The target was the bacterial chaperone NapD: MPISGLVITFASQVEEHSAAIESLHEVPEIEIGNASGSKLAIVVDSADKRRDQQIWNMVRELPGVIDLAVAMVAFDEDNETAERESIRNLE

The starting binder was a nanobody: EVQLVESGGGLVQPGRSLTLSCAASGFTVSSNLVGWYRQAPGKQRELVAAIYRDRTDYADSVKGRFTISRDNAKNSIYLQMNSLRPEDTALYYCAALVLELVENYWGQGTQVTVSS

Modelled complex:
Amino acid sequence: MPISGLVITFASQVEEHSAAIESLHEVPEIEIGNASGSKLAIVVDSADKRRDQQIWNMVRELPGVIDLAVAMVAFDEDNETAERESIRNLE
Amino acid sequence: EVQLVESGGGLVQPGRSLTLSCAASGFTVSSNLVGWYRQAPGKQRELVAAIYRDRTDYADSVKGRFTISRDNAKNSIYLQMNSLRPEDTALYYCAALVLELVENYWGQGTQVTVSS
């Protein structure tokens, strides 16, 4: 089961995005970490890479989200889409 | 200040075992996502193993041979590497996503070389 650590960046303070936070709480695979300013850490523990990608895409589309950075992702040769976005967002 | 310090690397023969250690400071390993990456010359860095709460994840290439573990009293994580192969040769990094700080951190790495 893939485990990934993601950092969400909102357009403003995390506390101003309650609808997006509610949506995150409804996803059983997501554990919400702490907020720091406009950034929120989450851990995603999904059953397979397809579900993992669905969750990442859903998070990216939440209202107020301007960036999704992959801080830690399990290596998986078949998880190329997640790997490419991880490379693009890491620096 | 967050620090991750790896140790335990070295030169070993194929089929032998090594244990890597990572001492963490500035955050608690038990409440954060922590793990091991490796990077071989000319290759991309890859996650080898991760631990979060009671859950672990491994790269397919190391499943059944490597075991990640955590010692909360010492605030450390370990990588037990058994049945080592030449293709496991890499610089091994300890890494963490520190949820309270909303940032990821890396150690400086410890070299593992598997050679006859």
């Amino acid at each position: 089961m893939p485990i990934s650590g993601l950092v969400i960046t909102f357009a403003s303070q995390v506390e101003e995005h309650s609808a997006a936070i509610e949506s995150l709480h409804e996803v059983p695979e997501i554990e919400i970490g702490n907020a720091s300013g406009s950034k929120l850490a989450i851990v995603v523990d999904s059953a397979d890479k397809r579900r993992d990608q669905q969750i990442w895409n859903m998070v990216r589309e939440l209202p107020g989200v301007i960036d999704l950075a992959v801080a830690m992702v399990a290596f998986d040769e078949d998880n190329e889409t997640a790997e490419r976005e991880s490379i693009r967002n890491l620096e | 200040e967050v620090q991750l310090v790896e140790s335990g690397g070295g030169l070993v023969q194929p089929g032998r075992s090594l244990t890597l250690s990572c001492a963490a400071s500035g955050f608690t390993v038990s409440s954060n996502l922590v793990g091991w990456y490796r990077q071989a010359p000319g290759k991309q860095r890859e996650l080898v193993a991760a631990i979060y709460r009671d859950r672990t994840d491994y790269a397919d290439s190391v499943k059944g041979r490597f075991t990640i573990s955590r010692d909360n009293a010492k605030n450390s994580i370990y990588l037990q590497m058994n049945s080592l192969r030449p293709e496991d040769t890499a610089l091994y990094y300890c890494a963490a996503l520190v949820l309270e700080l909303v940032e990821n951190y890396w150690g400086q790495g410890t070299q593992v070389t598997v050679s006859s």

The site lay mainly on the target's strands. The binder's CDR3 loop covered a largely nonpolar surface including target Gly5, Val7, Ala41, Val43 and Ala71, while CDR2 arginines paired with target Glu31 and Asp45. Binder Leu33 in CDR1 and Tyr37 in the framework rested against target Met72.

Structures and outcomes alike were computed rather than measured, with each replacement judged by how a structure prediction model rated the interface. Numbering runs sequentially along each chain and follows no antibody scheme. Every replacement was made in the binder, and each mutant was built on and compared with the running best.

## Mutant 1: L97F

Leu97 in CDR3 lay against target Gly5 and Ala71. With L97F the modelled interface improved, and this mutant became the running best. Phe97 kept those contacts and also reached target Leu6, Val7, Ala41 and Met72, although binder Arg55 lost its salt bridge to target Glu31. Glycine and alanine leave room above a sheet, which the broad ring probably filled better than leucine.

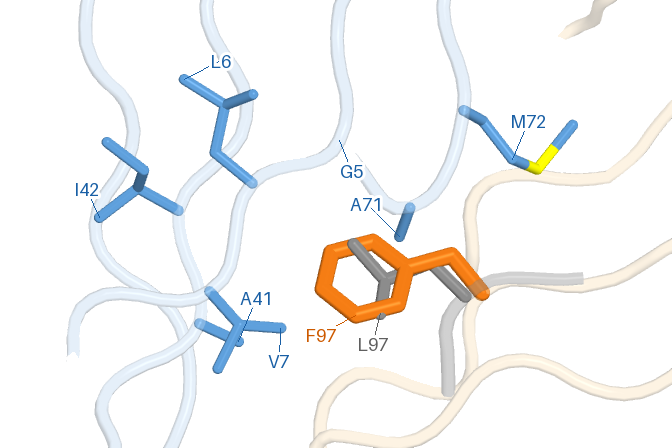
L97F is shown near target Gly5, Val7, Ala41 and Ala71, with the old side chain gray, the new one orange and target residues blue. Dashes in these pictures mark polar contacts in a single prediction; the text follows the consensus of the predictions, so the two can differ.

## Mutant 2: T28I+D57W+N104L

Thr28 in CDR1 had no stable contact. Asp57 in CDR2 touched target Pro2, Ile3 and Ala74 and hydrogen-bonded to the Ile3 backbone, while Asn104 in CDR3 bonded to the backbone of target Ala71. The combination ranked better and was carried forward.

Trp57 lay against target Ala74 and Phe75, Leu104 against target Ala71, and Ile28 remained free. Binder Leu99 gained a backbone hydrogen bond with target Asn34, while binder Phe97 left target Met72. Nonpolar burial may have outweighed the lost hydrogen bonds, but no replacement was tested alone.

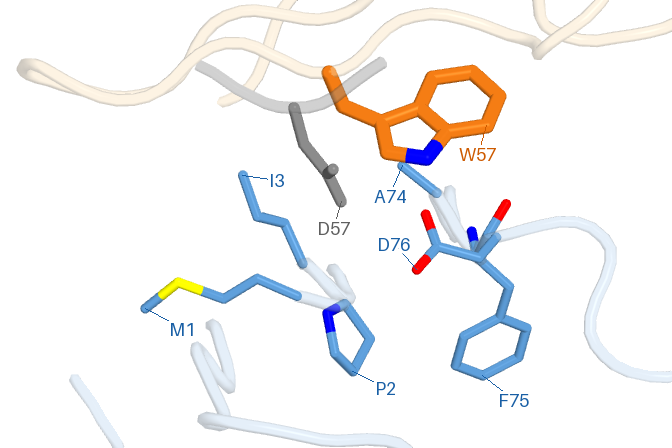
D57W is shown with target Pro2, Ile3, Ala74 and Phe75.

## Mutant 3: L104I

Leu104, which touched target Ala71, was exchanged for its isomer. The ranking was essentially unchanged, so leucine stayed. Ile104 also reached target Met72, but either aliphatic shape seemed adequate here.

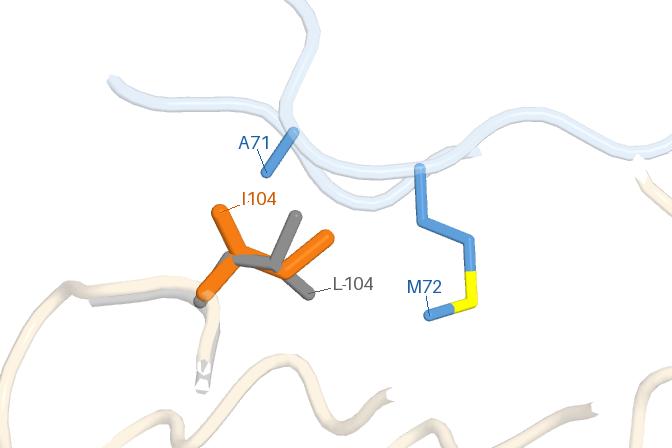
L104I is shown beside target Ala71 and Met72.

## Mutant 4: Y52F+R55S+V102L

In CDR2, Tyr52 touched target Ile3 and Val43 and hydrogen-bonded to Glu31, and Arg55 formed a salt bridge with target Asp45. Val102 in CDR3 met target Val7, Ser36, Lys39 and Ala41. By the model, this mutant was more likely to bind, and it became the running best.

Phe52 rested on target Glu31 and Val43, Ser55 hydrogen-bonded to target Asp45, and Leu102 traded target Val7 for Asn34 and Leu40. Binder Phe97 now also reached target Val43, and binder Leu99 reached target Ala41 and Ile42. Closer seating of CDR3 was a plausible cause, though the credit could not be divided among the replacements.

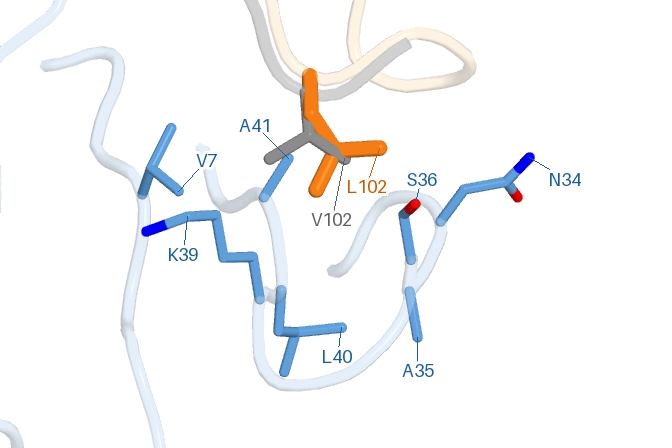
V102L is shown among target Asn34, Ser36, Lys39, Leu40 and Ala41.

## Mutant 5: F52L+R53W+L99E

Phe52 contacted target Glu31 and Val43, and its neighbor Arg53 formed a salt bridge with that glutamate. Leu99 covered target Gly33, Ala41, Ile42 and Val43. The mutant ranked far worse and was discarded. The model could not place it reliably, leaving its contacts unknown. Likely liabilities were the removal of the salt bridge and a charge introduced over a nonpolar patch.

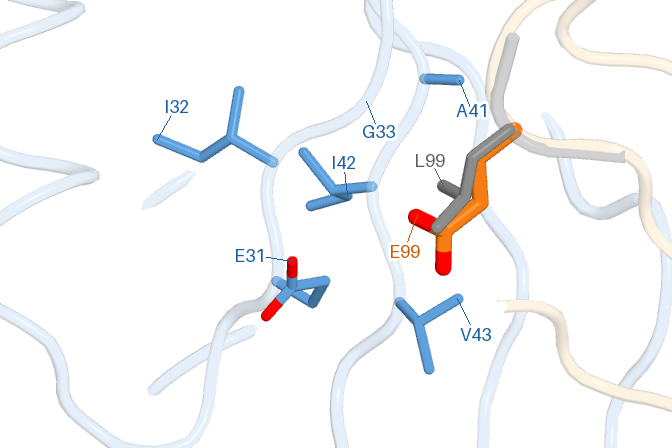
L99E is overlaid on the earlier design's pose near target Gly33, Ala41, Ile42 and Val43.

## Mutant 6: F52L+W57S+L102V

These replacements shortened Phe52 over target Glu31 and Val43, Trp57 over target Ala74 and Phe75, and Leu102 beside target Lys39 and Leu40. Together they were predicted to weaken binding greatly and were not kept. Leu52 lost target Glu31, Val102 lost target Lys39 and Leu40, and Ser57 lost target Phe75 while hydrogen-bonding to Asp76 and the Met1 backbone. The new polar contacts apparently could not make up for the larger side chains.

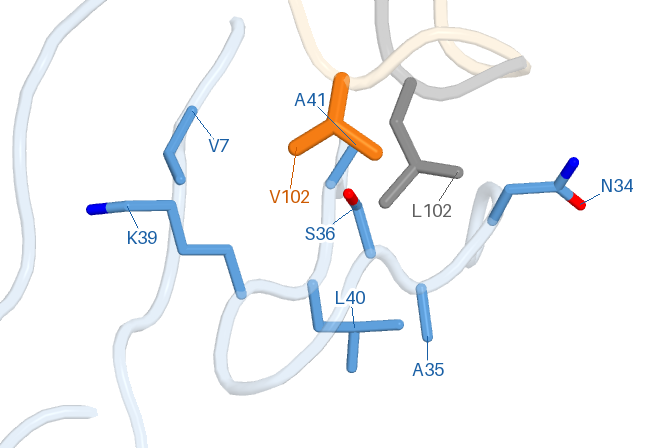
L102V is shown with target Val7, Ser36, Lys39 and Leu40.

## Mutant 7: S31K

Ser31 in CDR1 had no lasting contact with the target. Lysine was predicted to be harmless but no help, and the running best stood. Lys31 also found no partner, probably remaining in solvent.

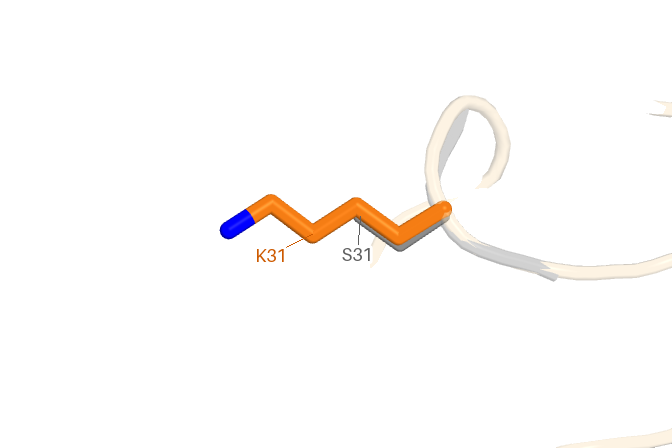
S31K is shown with no target residue close enough to draw.

## Mutant 8: E103Q

Glu103 lay in CDR3 without consistently touching the target. Removing its charge left the modelled interface about as good as before, and glutamate was retained. Gln103 was equally unengaged, suggesting that this charge mattered little.

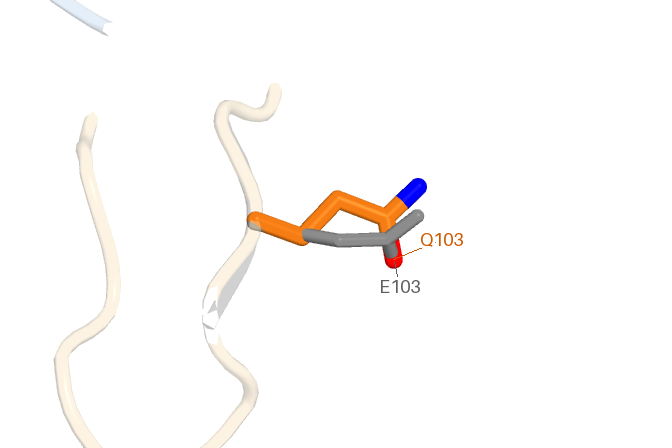
E103Q is shown without target residues, none being nearby.

## Mutant 9: A95Y+F97K+L102A

In CDR3, Ala95 grazed target Met72, Phe97 covered the patch around target Gly5, and Leu102 lay along target Lys39 to Ala41. The replacements were predicted to be very harmful and were dropped. No reliable binding arrangement emerged. Lysine would put a charge on nonpolar surface, alanine would shed packing and tyrosine might crowd the loop base; any of these could have contributed.

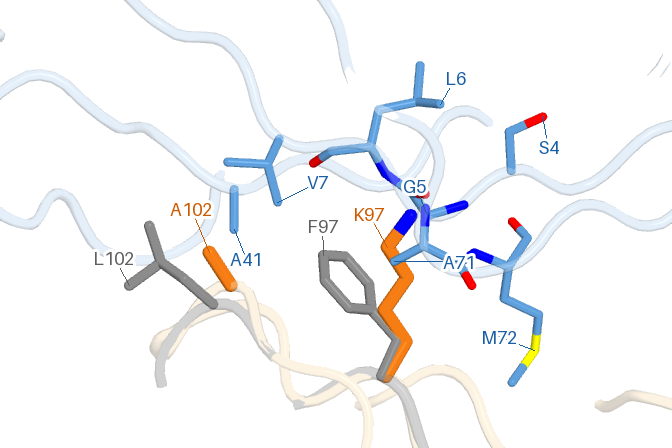
F97K+L102A is overlaid on the earlier design's pose near target Gly5, Val7, Ala41 and Ala71.

## Mutant 10: G35L+R53I+A95P

Gly35 in CDR1 and Ala95 only brushed target Met72, while Arg53 paired with target Glu31. This mutant was much less likely to bind, by the model, and was set aside. Its position on the target was uncertain. Besides removing the salt bridge, the replacements may have disturbed the nanobody's own strands, since leucine needs room and proline lacks a backbone hydrogen-bond donor.

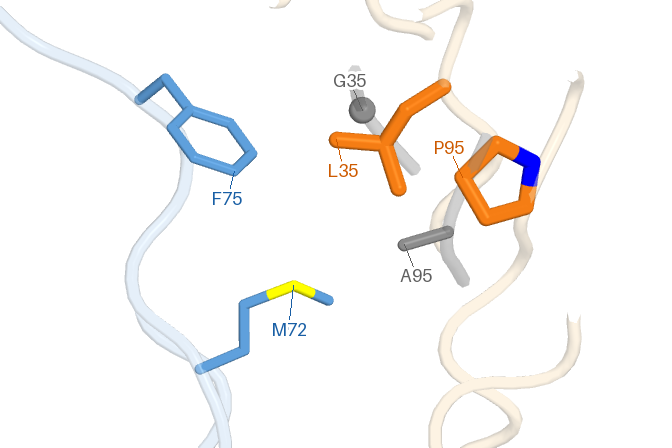
G35L+A95P is shown with target Met72 and Phe75.

## Mutant 11: L33F+L99Y+E100H

Leu33 touched target Ile3 and Met72. Leu99 lay over target Ala41 to Val43, and both it and Glu100 made backbone hydrogen bonds with target Asn34. The modelled interface deteriorated sharply, leaving the running best in place.

Phe33 reached further across the target, but Tyr99 lost its backbone bond and His100 scarcely met target Asn34. Binder Tyr37 also left target Met72. The added rings may have pushed CDR3 away from the strand edge.

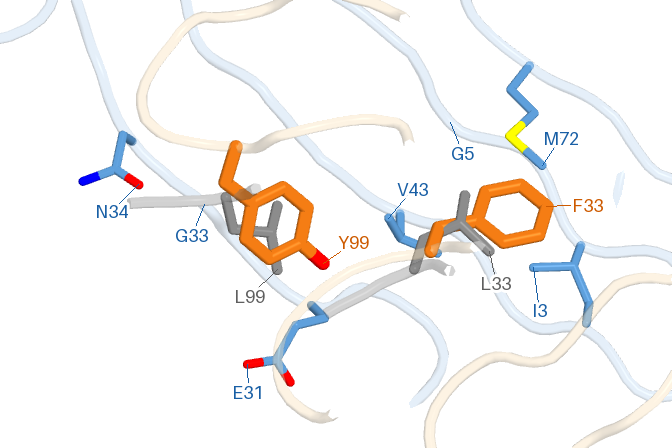
L33F+L99Y is shown with target Ile3, Gly33, Asn34, Val43 and Met72.

## Mutant 12: G35D+A50D+A96D

Gly35 and Ala96 made only glancing contact with target Met72, as did Ala50 in CDR2 with target Ala74. The mutant ranked far worse and was rejected. The model found no dependable pose. Clustered carboxylates would probably repel one another and be costly to bury beside these nonpolar residues.

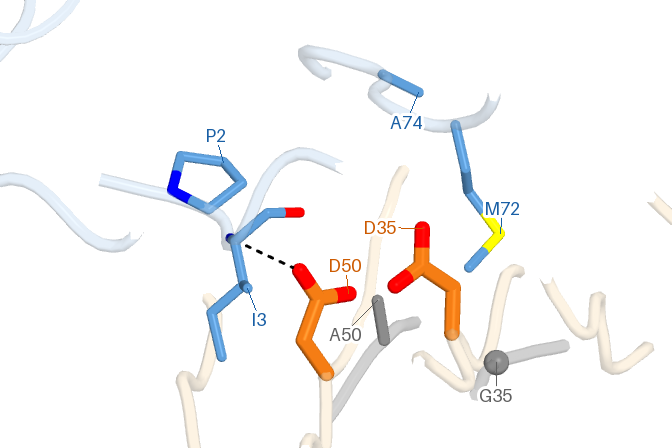
G35D+A50D is shown near target Ile3, Met72 and Ala74.

## Mutant 13: F52W+S55F+W57M

Phe52 met target Glu31 and Val43, Ser55 bonded to target Asp45, and Trp57 covered target Ala74 and Phe75. Much weaker binding was predicted, so none of the replacements was kept.

Trp52 added target Ile3 and Asp45, and Met57 touched both the target's N-terminus and its Ala74 to Asp76 stretch. These wider contacts did not explain the result. One possibility was that Phe55 covered target Asp45 without supplying serine's hydrogen bond.

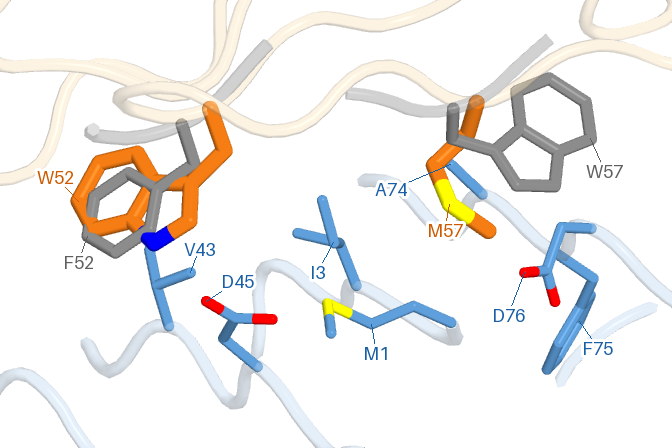
F52W+W57M is shown with target Ile3, Val43, Asp45, Ala74 and Phe75.

## Mutant 14: A95I+A96M+L102Y

Ala95 and Ala96 lay at the fringe of target Met72, and Leu102 touched target Asn34, Ser36 and Lys39 to Ala41. The modelled interface deteriorated greatly, and the mutant was abandoned.

Ile95 pressed on target Met72, Met96 had no steady partner, and Tyr102 hydrogen-bonded to the target backbone from Asn34 to Ser36. However, binder Leu99 and Glu100 lost their bonds to target Asn34, and binder Tyr37 lost target Met72. As in mutant 11, extra bulk may have displaced CDR3.

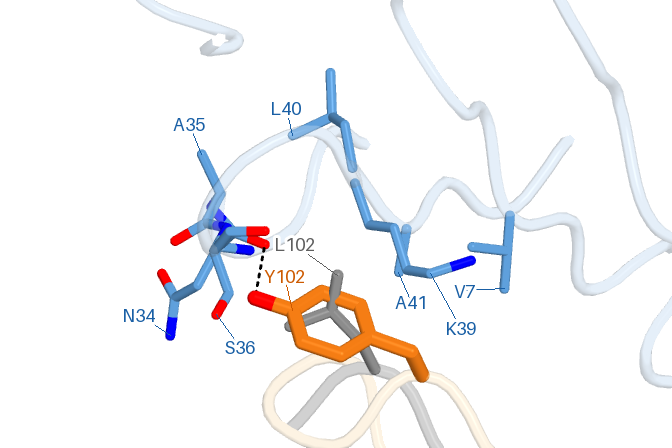
L102Y is shown beside target Asn34, Ala35, Ser36 and Ala41.

## Mutant 15: D54T

Asp54 in CDR2 made no persistent target contact. The threonine mutant ranked about level with the running best and was not adopted. Thr54 likewise stayed off the target, and a new hydrogen bond from binder Trp57 to the backbone of target Ala74 brought no evident benefit.

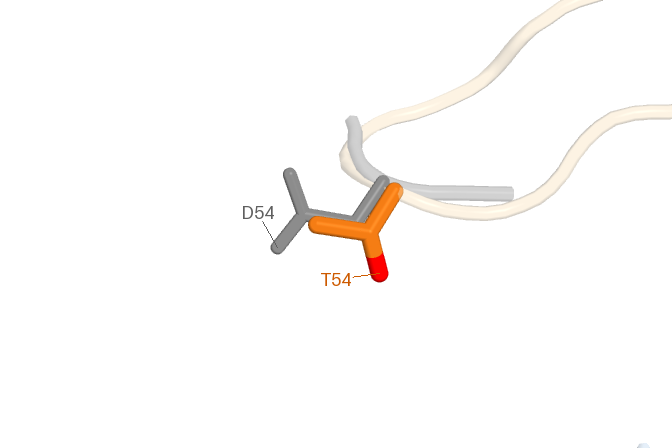
D54T is shown with no target residue in drawing range.

## Mutant 16: L33H+S55Y+L99G

Leu33 contacted target Ile3 and Met72, Ser55 bonded to target Asp45, and Leu99 covered target Gly33 and Ala41 to Val43. The model rated this mutant far less likely to bind, and it was not retained. It could not be positioned with confidence. Glycine would remove packing and loosen CDR3, while histidine would bring polarity to a nonpolar contact, but these effects could not be separated from that of Tyr55.

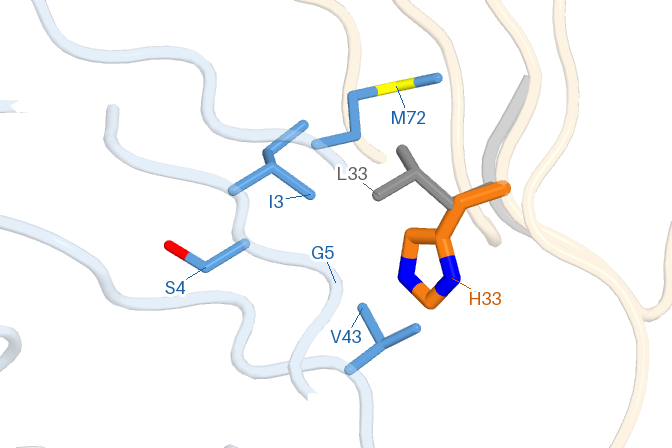
L33H is overlaid on the earlier design's pose near target Ile3, Gly5, Val43 and Met72.

## Final design and target preferences

Mutant 4 was the best overall. It carried T28I+Y52F+R55S+D57W+L97F+V102L+N104L, ranked far better than the start and had a confidently predicted interface.

Its sequence was: EVQLVESGGGLVQPGRSLTLSCAASGFIVSSNLVGWYRQAPGKQRELVAAIFRDSTWYADSVKGRFTISRDNAKNSIYLQMNSLRPEDTALYYCAAFVLELLELYWGQGTQVTVSS

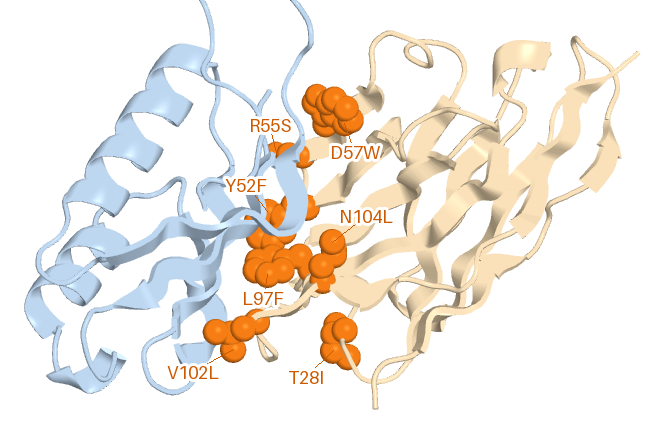
The final complex is shown with the target pale blue, the binder pale orange and side chains that differ from the start as orange spheres.

The predictions favored a hydrophobic CDR3 across the target's strands. The clearest evidence was for binder Phe97 over the patch around target Gly5, the only improvement traced to a single replacement. The favored loop also had Leu99 on target Ala41 to Val43, Leu102 by target Lys39, leucine or isoleucine at 104, and backbone bonds from positions 99 and 100 to target Asn34.

Elsewhere, preferences rested on grouped replacements and retained contacts. The favored binder kept Leu33 and Tyr37 on target Met72, with aromatic Phe52 on target Val43 and Trp57 on target Ala74 and Phe75. Binder Arg53 and Ser55 gave target Glu31 and Asp45 their respective polar partners.

The predictions disfavored combinations that put charge on the nonpolar face, shrank its main packing residues, crowded the small binder positions 35, 50, 95 and 96, or placed rings at 55, 99 or 102. Replacements at the noncontacting positions 31, 54 and 103 made little difference. Extra contacts alone were not enough, and the model appeared to prefer close nonpolar packing that preserved the backbone bonds to target Asn34.